# Editing a Minibinder Against a Nitrosomonas DUF4440 Protein

The target is a DUF4440 domain-containing protein from Nitrosomonas.

Target sequence: MELQGIAEHIKQRELELLQTNWRANPALINDWLSADFEEIGNDGKISQRVDVVNWLLNKDNAIRWSLTDFRIKALTDGLIVAVYFAKKCNDPSSTSKGSIRTSIWQHQGNHWKMVFHQATKRLET

Starting minibinder: MKRLTVEAEIIRDLNGQAYVAAFFTLEEDGKKRYIYFEKKLPDNSLEEAAELVAEKAREILAQ

The predicted pose of the binder on its target:
Amino acid sequence: MELQGIAEHIKQRELELLQTNWRANPALINDWLSADFEEIGNDGKISQRVDVVNWLLNKDNAIRWSLTDFRIKALTDGLIVAVYFAKKCNDPSSTSKGSIRTSIWQHQGNHWKMVFHQATKRLET
Amino acid sequence: MKRLTVEAEIIRDLNGQAYVAAFFTLEEDGKKRYIYFEKKLPDNSLEEAAELVAEKAREILAQ
């Protein structure tokens, strides 16, 4: 798969993670998140995989996300860093300008799985 | 009446450490609750995984 095709694939997996109703088949989350996954939120708190999976099962599935300026860096065959801007599209109560996101994805078996995610509050512009 | 269902599998991290990952759905009075549970399996034992899932199931049902 060419680098541009990998970037588009990873972007779609990011969107699927944020927007899918996982309740119908929750074990599929294991095809997106690595077993050693962890994340750092906008607030500087470290969330463990178990916390993120519970969030995915209980999130508001009507929320839509915009991922822009999406680019990847291929560190090795099967290991990439994604960097992008993320913003909720349809939450009128939010004044957030969005966040800069870094994700690390690794090809494990038949799937690209996220192993790390960090969100950083976007500076006002 | 409570109905608890579970789907569980063994997953591995990059270092080969196995975990049991269990997805519970608790249905009570027409309402559903979704609970995710995971725990390390130092010996990668199916028997230990089953016991941990059963223990978590009993905990959920007691509440």

All structures and binding outcomes here are predictions from computed models of the target-binder complex, not measurements.

## Trial 1: Glu9 to Ser

Changing Glu9 to Ser, on the binder's first strand, is expected to enhance affinity. Glutamate hydrogen-bonds to target Asn30, whereas serine only grazes it. The lost bond does not explain the gain, though a short, neutral side chain may cost less to bring out of water. The Ser9 design becomes the parent, the best design so far and the basis for further edits.

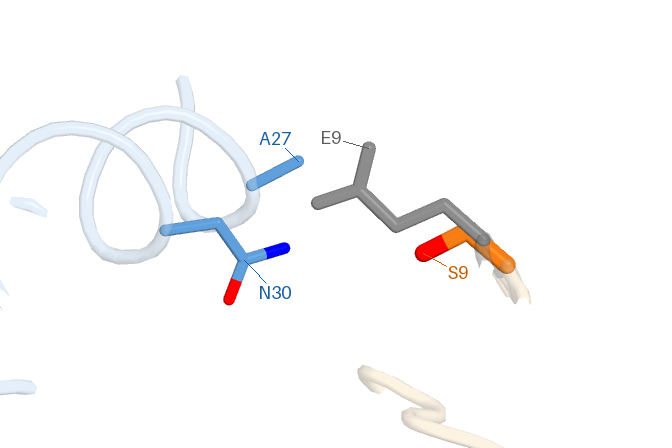
Glu9 to Ser near target Ala27 and Asn30, with the old side chain gray, the new one orange and target residues blue. Each close-up shows one of several predicted models, with close polar atoms joined by dashes; the discussion ignores those that don't recur across predictions.

## Trial 2: Phe23 to Val and Tyr34 to Asp

Together, Phe23 to Val and Tyr34 to Asp are expected to reduce affinity sharply. In the parent, Phe23 on the second strand rests against target Pro26, Ala27, Val53 and Leu57, and Tyr34 on the third lies against target Arg23. The variant cannot be placed reliably on the target. Removing both rings probably sacrifices nonpolar packing, but their shares cannot be separated. Neither edit is kept.

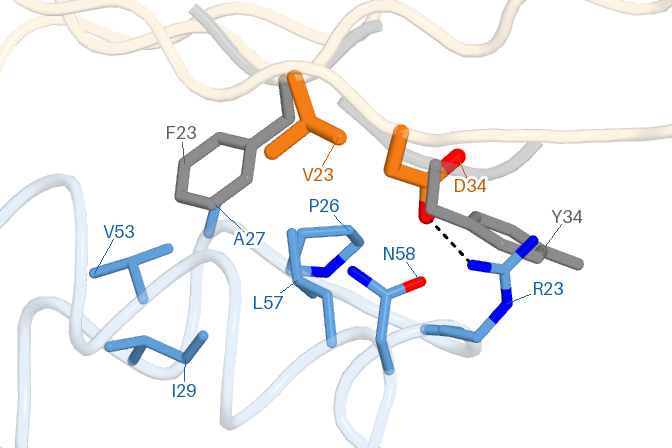
Phe23 to Val and Tyr34 to Asp, with target residues including Arg23, Pro26, Val53 and Leu57.

## Trial 3: Tyr34 to Trp

Tyr34 to Trp is expected to enhance affinity. Tryptophan preserves the contact with target Arg23 and also reaches target Leu57. Its broader ring system plausibly spans the gap between the arginine and the hydrophobic leucine. Trp34 joins the parent.

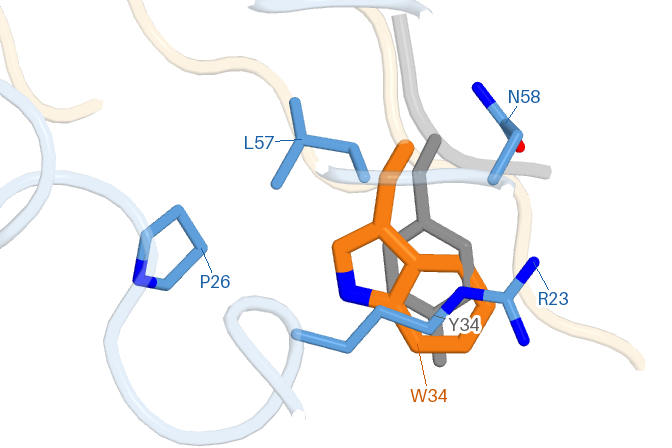
Tyr34 to Trp beside target Arg23, Pro26, Leu57 and Asn58.

## Trial 4: Glu38 to Lys

A large reduction in affinity is expected from Glu38 to Lys, on the third strand. Glutamate forms a salt bridge with target Arg49 and also lies against target Val50. With lysine, no dependable binding arrangement emerges, probably because a positive charge now faces the arginine. The parent keeps Glu38.

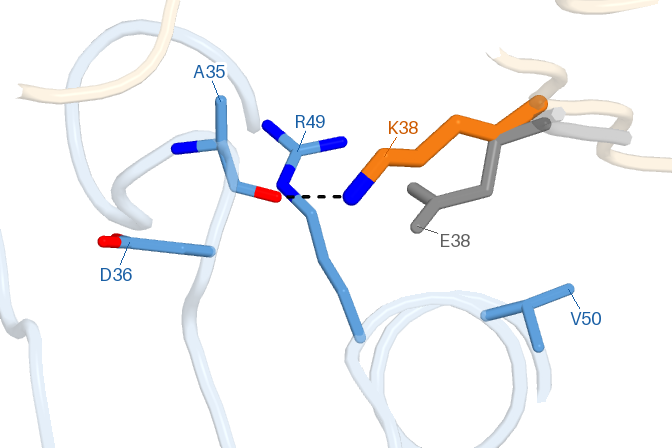
Glu38 to Lys near target Ala35, Asp36, Arg49 and Val50.

## Trial 5: Asp13 to Tyr and Trp34 to Ile

Pairing Asp13 to Tyr with Trp34 to Ile is expected to reduce affinity greatly. The parent's Asp13, on the first strand, sits against target Asp36, while Trp34 covers target Arg23 and Leu57. The variant's position on the target is uncertain. Isoleucine may lack the ring's reach, or tyrosine may be too bulky, and this trial cannot distinguish the two. Both edits are dropped.

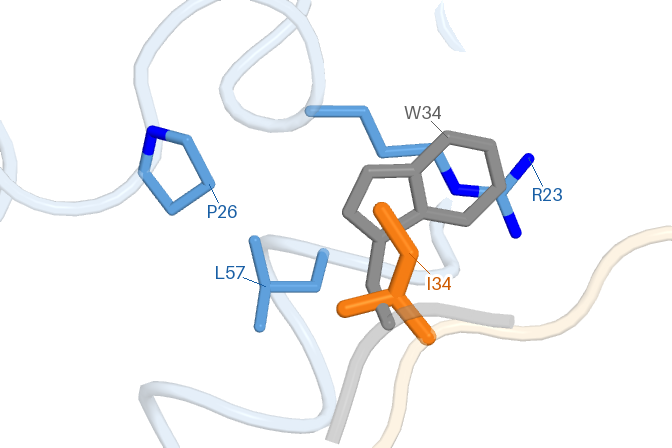
Trp34 to Ile beside target Arg23, Pro26 and Leu57.

## Trial 6: Ala21 to Ser and Leu46 to Pro

With Ala21 to Ser and Leu46 to Pro, enhanced affinity is expected. On the second strand, alanine only brushes target Asn30, whereas serine adds a hydroxyl and hydrogen-bonds to it. Position 46, in the binder's helix, has no consistent target contact before or after. The new bond is the more visible explanation, although an effect of proline on the fold cannot be excluded. Both edits carry forward.

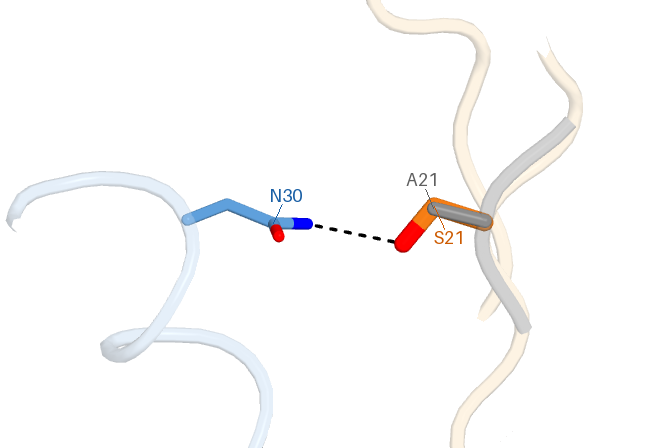
Ala21 to Ser next to target Asn30.

## Trial 7: Phe37 to Trp and Lys40 to Ala

The third-strand edits Phe37 to Trp and Lys40 to Ala are expected to enhance affinity. Neither old residue engages the target consistently, nor does Ala40, and Trp37 just skims target Val50. Elsewhere, binder Leu14 gains a backbone hydrogen bond with target Asp36. The binder may settle a little differently, but the local contacts explain little and neither edit can take sole credit. Both enter the parent.

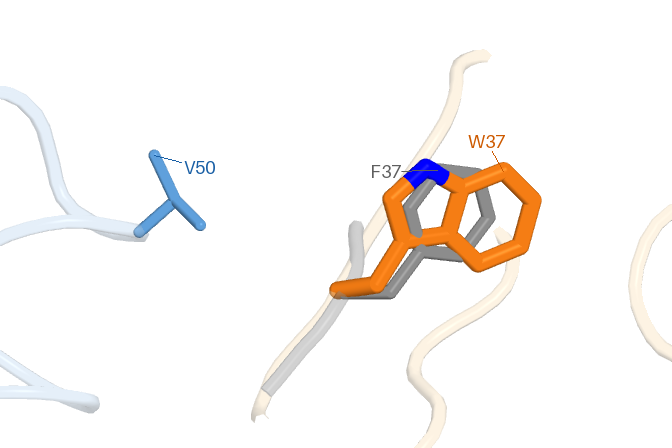
Phe37 to Trp near target Val50.

## Trial 8: Phe23 to Leu and Tyr36 to Trp

Combining Phe23 to Leu and Tyr36 to Trp is expected to reduce affinity severely. In the parent, Phe23 nestles among target Pro26, Ala27, Ile29, Asn30 and Val53. Tyr36, on the third strand, hydrogen-bonds to target Arg49, lies over Val50 and Val53, and makes a backbone hydrogen bond with Asn54.

The variant yields no trustworthy complex. Leucine lacks the flat ring, and tryptophan adds bulk while losing the hydroxyl, so either seemingly conservative edit could spoil a close fit. The parent stands.

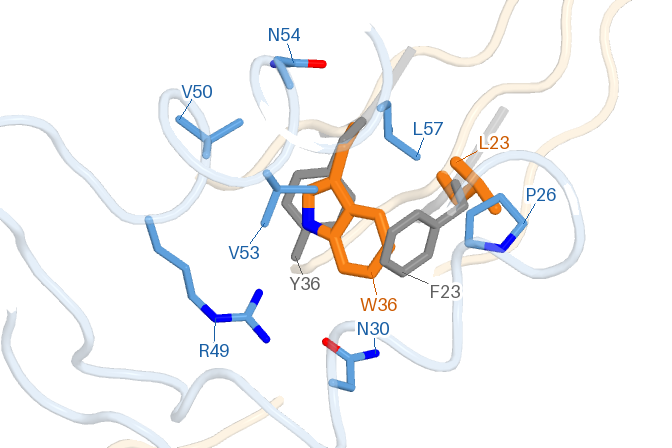
Phe23 to Leu and Tyr36 to Trp, with target residues including Pro26, Asn30, Arg49, Val53 and Asn54.

## Trial 9: Glu28 to Val

Glu28 to Val is expected to leave affinity about the same. This second-strand position makes no lasting target contact with either side chain, which probably explains why losing the charge matters little. The parent retains Glu28.

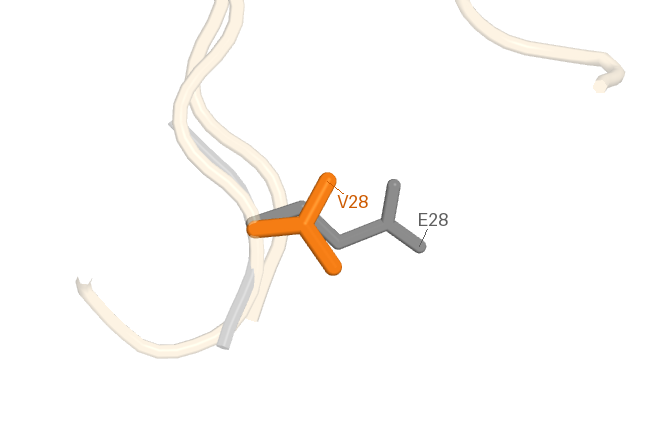
Glu28 to Val, with no target residue near enough to be drawn.

## Trial 10: Asp13 to Tyr

On its own, Asp13 to Tyr is expected to reduce affinity steeply. Aspartate fits against target Ala35 and Asp36, but with tyrosine the binder finds no convincing placement. The ring may be too large for a site beside this target loop. This edit could also account for trial 5, leaving the effect of Ile34 unresolved. Asp13 stays.

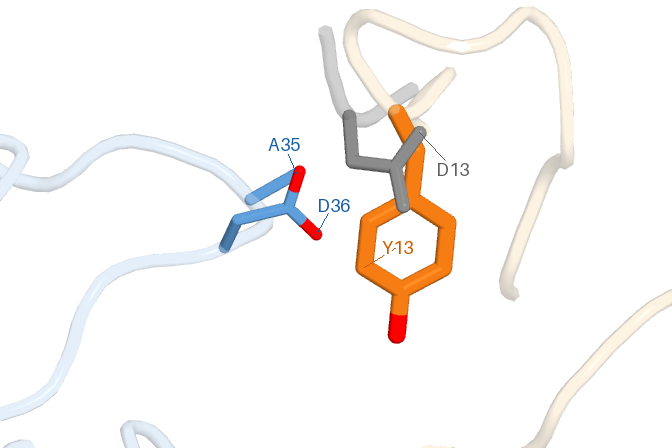
Asp13 to Tyr beside target Ala35 and Asp36.

## Trial 11: Glu7 to Asp

Shortening Glu7 to Asp, on the first strand, is expected to make little difference to affinity. Glutamate rests on target Ala27, while aspartate keeps the charge but scarcely reaches it. That contact therefore seems to contribute little. The edit is not carried forward.

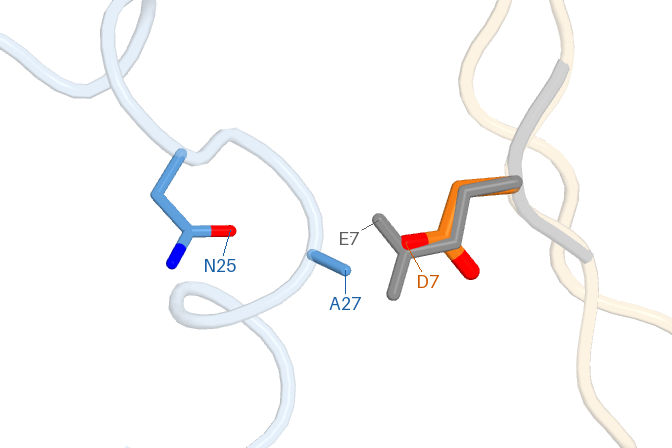
Glu7 to Asp near target Asn25 and Ala27.

## Trial 12: Ser21 to Gln

Ser21 to Gln is expected to reduce affinity greatly. Glutamine still hydrogen-bonds to target Asn30, but other contacts shift. Binder Glu7 leaves target Ala27, and binder Phe23 leaves target Ile29. Binder Leu14 gains contact with target Gln108 but loses its backbone bond with target Asp36. The longer side chain seems to keep its own bond by displacing the surrounding interface. Ser21 remains.

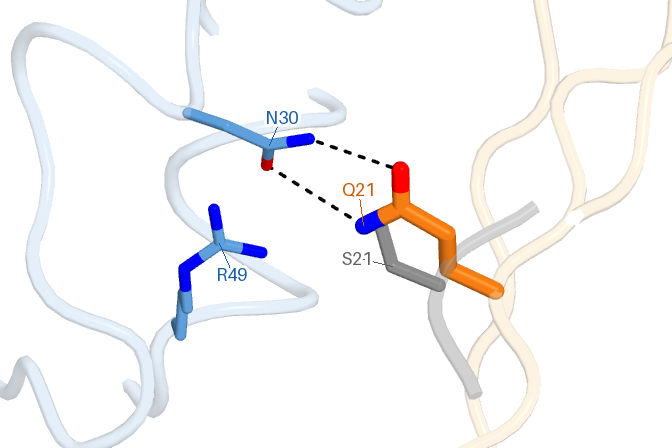
Ser21 to Gln beside target Asn30 and Arg49.

## Trial 13: Ser21 to Phe and Phe23 to Arg

For Ser21 to Phe with Phe23 to Arg, the expectation is much reduced affinity. The parent's Ser21 bonds to target Asn30, and its Phe23 covers the largely nonpolar patch next to it. The variant has no reliable bound position. Crowding at 21 and a charge in the patch at 23 are both plausible causes. Neither edit is adopted.

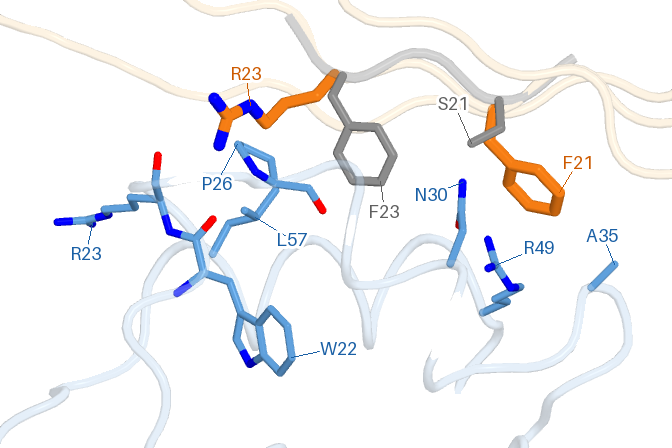
Ser21 to Phe and Phe23 to Arg, overlaid on the parent's pose, with target residues including Pro26, Asn30, Arg49 and Leu57.

## Trial 14: Leu14 to Phe and Glu38 to Asp

Leu14 to Phe and Glu38 to Asp are jointly expected to enhance affinity. In a binder loop, Leu14 contacts target Asp36 and Gln106. Phenylalanine instead lies against target Gln106 and Gln108, giving up the backbone bond with Asp36. Binder Asp38 keeps the salt bridge to target Arg49 without glutamate's packing against Arg49 and Val50.

Nearby, binder Ile11 gains contact with target Asn30, and binder Tyr19 replaces Asp13 against target Ala35. A flat ring may suit the glutamine amides while the shorter acid supplies the needed charge, but neither edit is tested alone. Both pass into the parent.

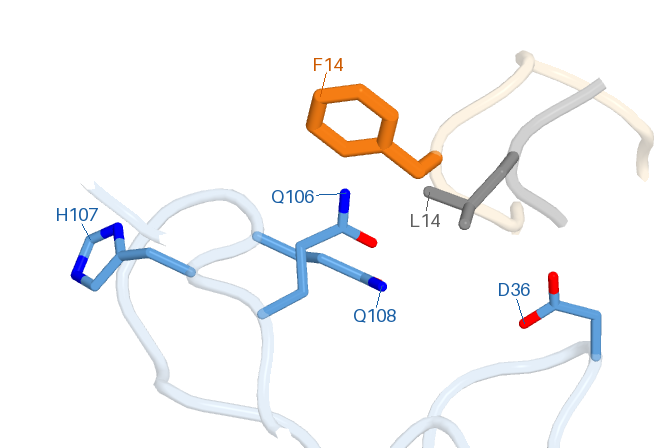
Leu14 to Phe near target Asp36, Gln106, His107 and Gln108.

## Trial 15: Glu7 to Lys and Ile11 to Leu

Changing Glu7 to Lys and Ile11 to Leu, both on the first strand, is expected to reduce affinity strongly. Position 7 still meets target Ala27, and position 11 still meets target Asn30 and Ala35, so these contacts do not explain the drop. However, binder Phe14 loses target Gln108, and binder Tyr19 loses target Ala35. Either the reversed charge or the altered branching may shift how the binder sits. The parent is unchanged.

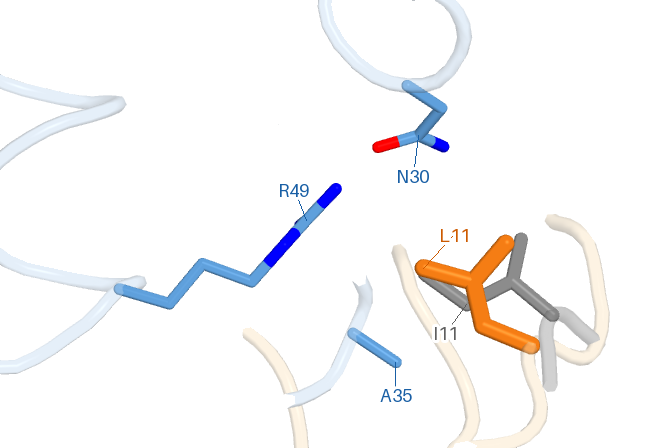
Ile11 to Leu beside target Asn30, Ala35 and Arg49.

## Trial 16: Ile11 to Gln and Trp37 to Tyr

A large reduction in affinity is expected from Ile11 to Gln with Trp37 to Tyr. Glutamine keeps isoleucine's contact with target Asn30 but loses Ala35, and tyrosine gives up tryptophan's faint touch on target Val50. Binder Phe14 again parts from target Gln108. A polar amide may suit the alanine's methyl group poorly, though the edit at 37 could also contribute. Both are discarded.

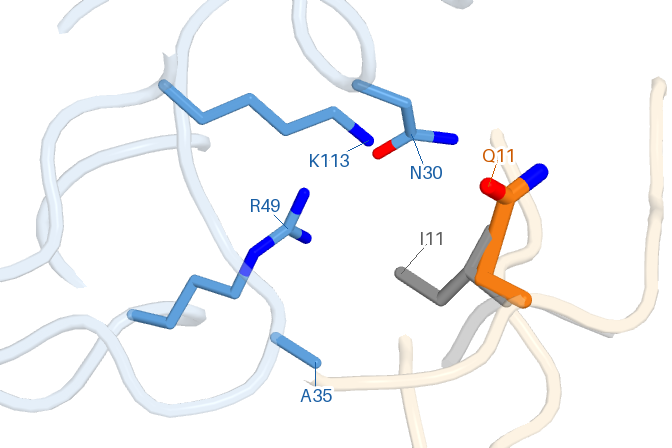
Ile11 to Gln near target Asn30, Ala35, Arg49 and Lys113.

## The resulting design

The best design comes from trial 14 and carries Glu9 to Ser, Leu14 to Phe, Ala21 to Ser, Tyr34 to Trp, Phe37 to Trp, Glu38 to Asp, Lys40 to Ala and Leu46 to Pro. Together these are expected to enhance affinity greatly over the start, and the interface is predicted with confidence.

Final sequence: MKRLTVEASIIRDFNGQAYVSAFFTLEEDGKKRWIYWDKALPDNSPEEAAELVAEKAREILAQ

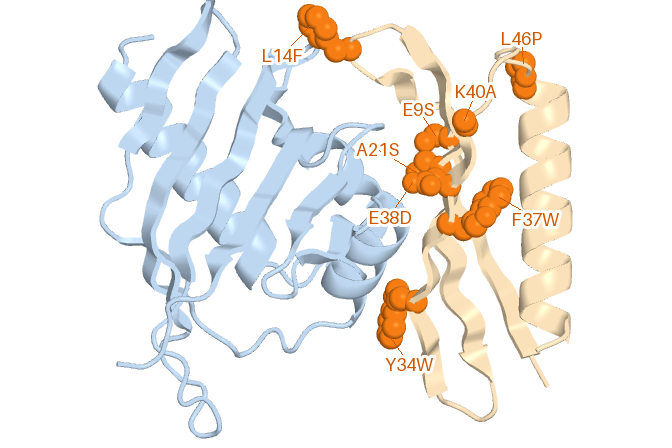
The final complex, with the target pale blue, the binder pale orange and side chains that differ from the start as orange spheres.

## What this target wants from a binder

The predictions favor aromatic side chains laid across the target's helices. Binder Phe23 covers the patch around target Pro26, Ile29, Val53 and Leu57. Tryptophan at 34 spans target Arg23 and Leu57, and tyrosine at 36 combines packing on target Val50 and Val53 with hydrogen bonds to Arg49 and Asn54.

Around this core, they favor a small hydrogen-bonding residue at binder position 21, facing target Asn30, and an acid at 38, facing target Arg49. The best model also has isoleucine at 11 against target Ala35 and phenylalanine at 14 against target Gln106 and Gln108, though the evidence for both comes from paired edits. Serine is preferred to glutamate at 9, and aspartate to tyrosine at 13, despite the like charge of nearby target Asp36.

The predictions argue most directly against a positive charge at 38, a long side chain at 21 and a bulky ring at 13. Paired edits also advise caution about removing the rings at 23 and 34 or replacing Ile11 or Tyr36, even with similar residues.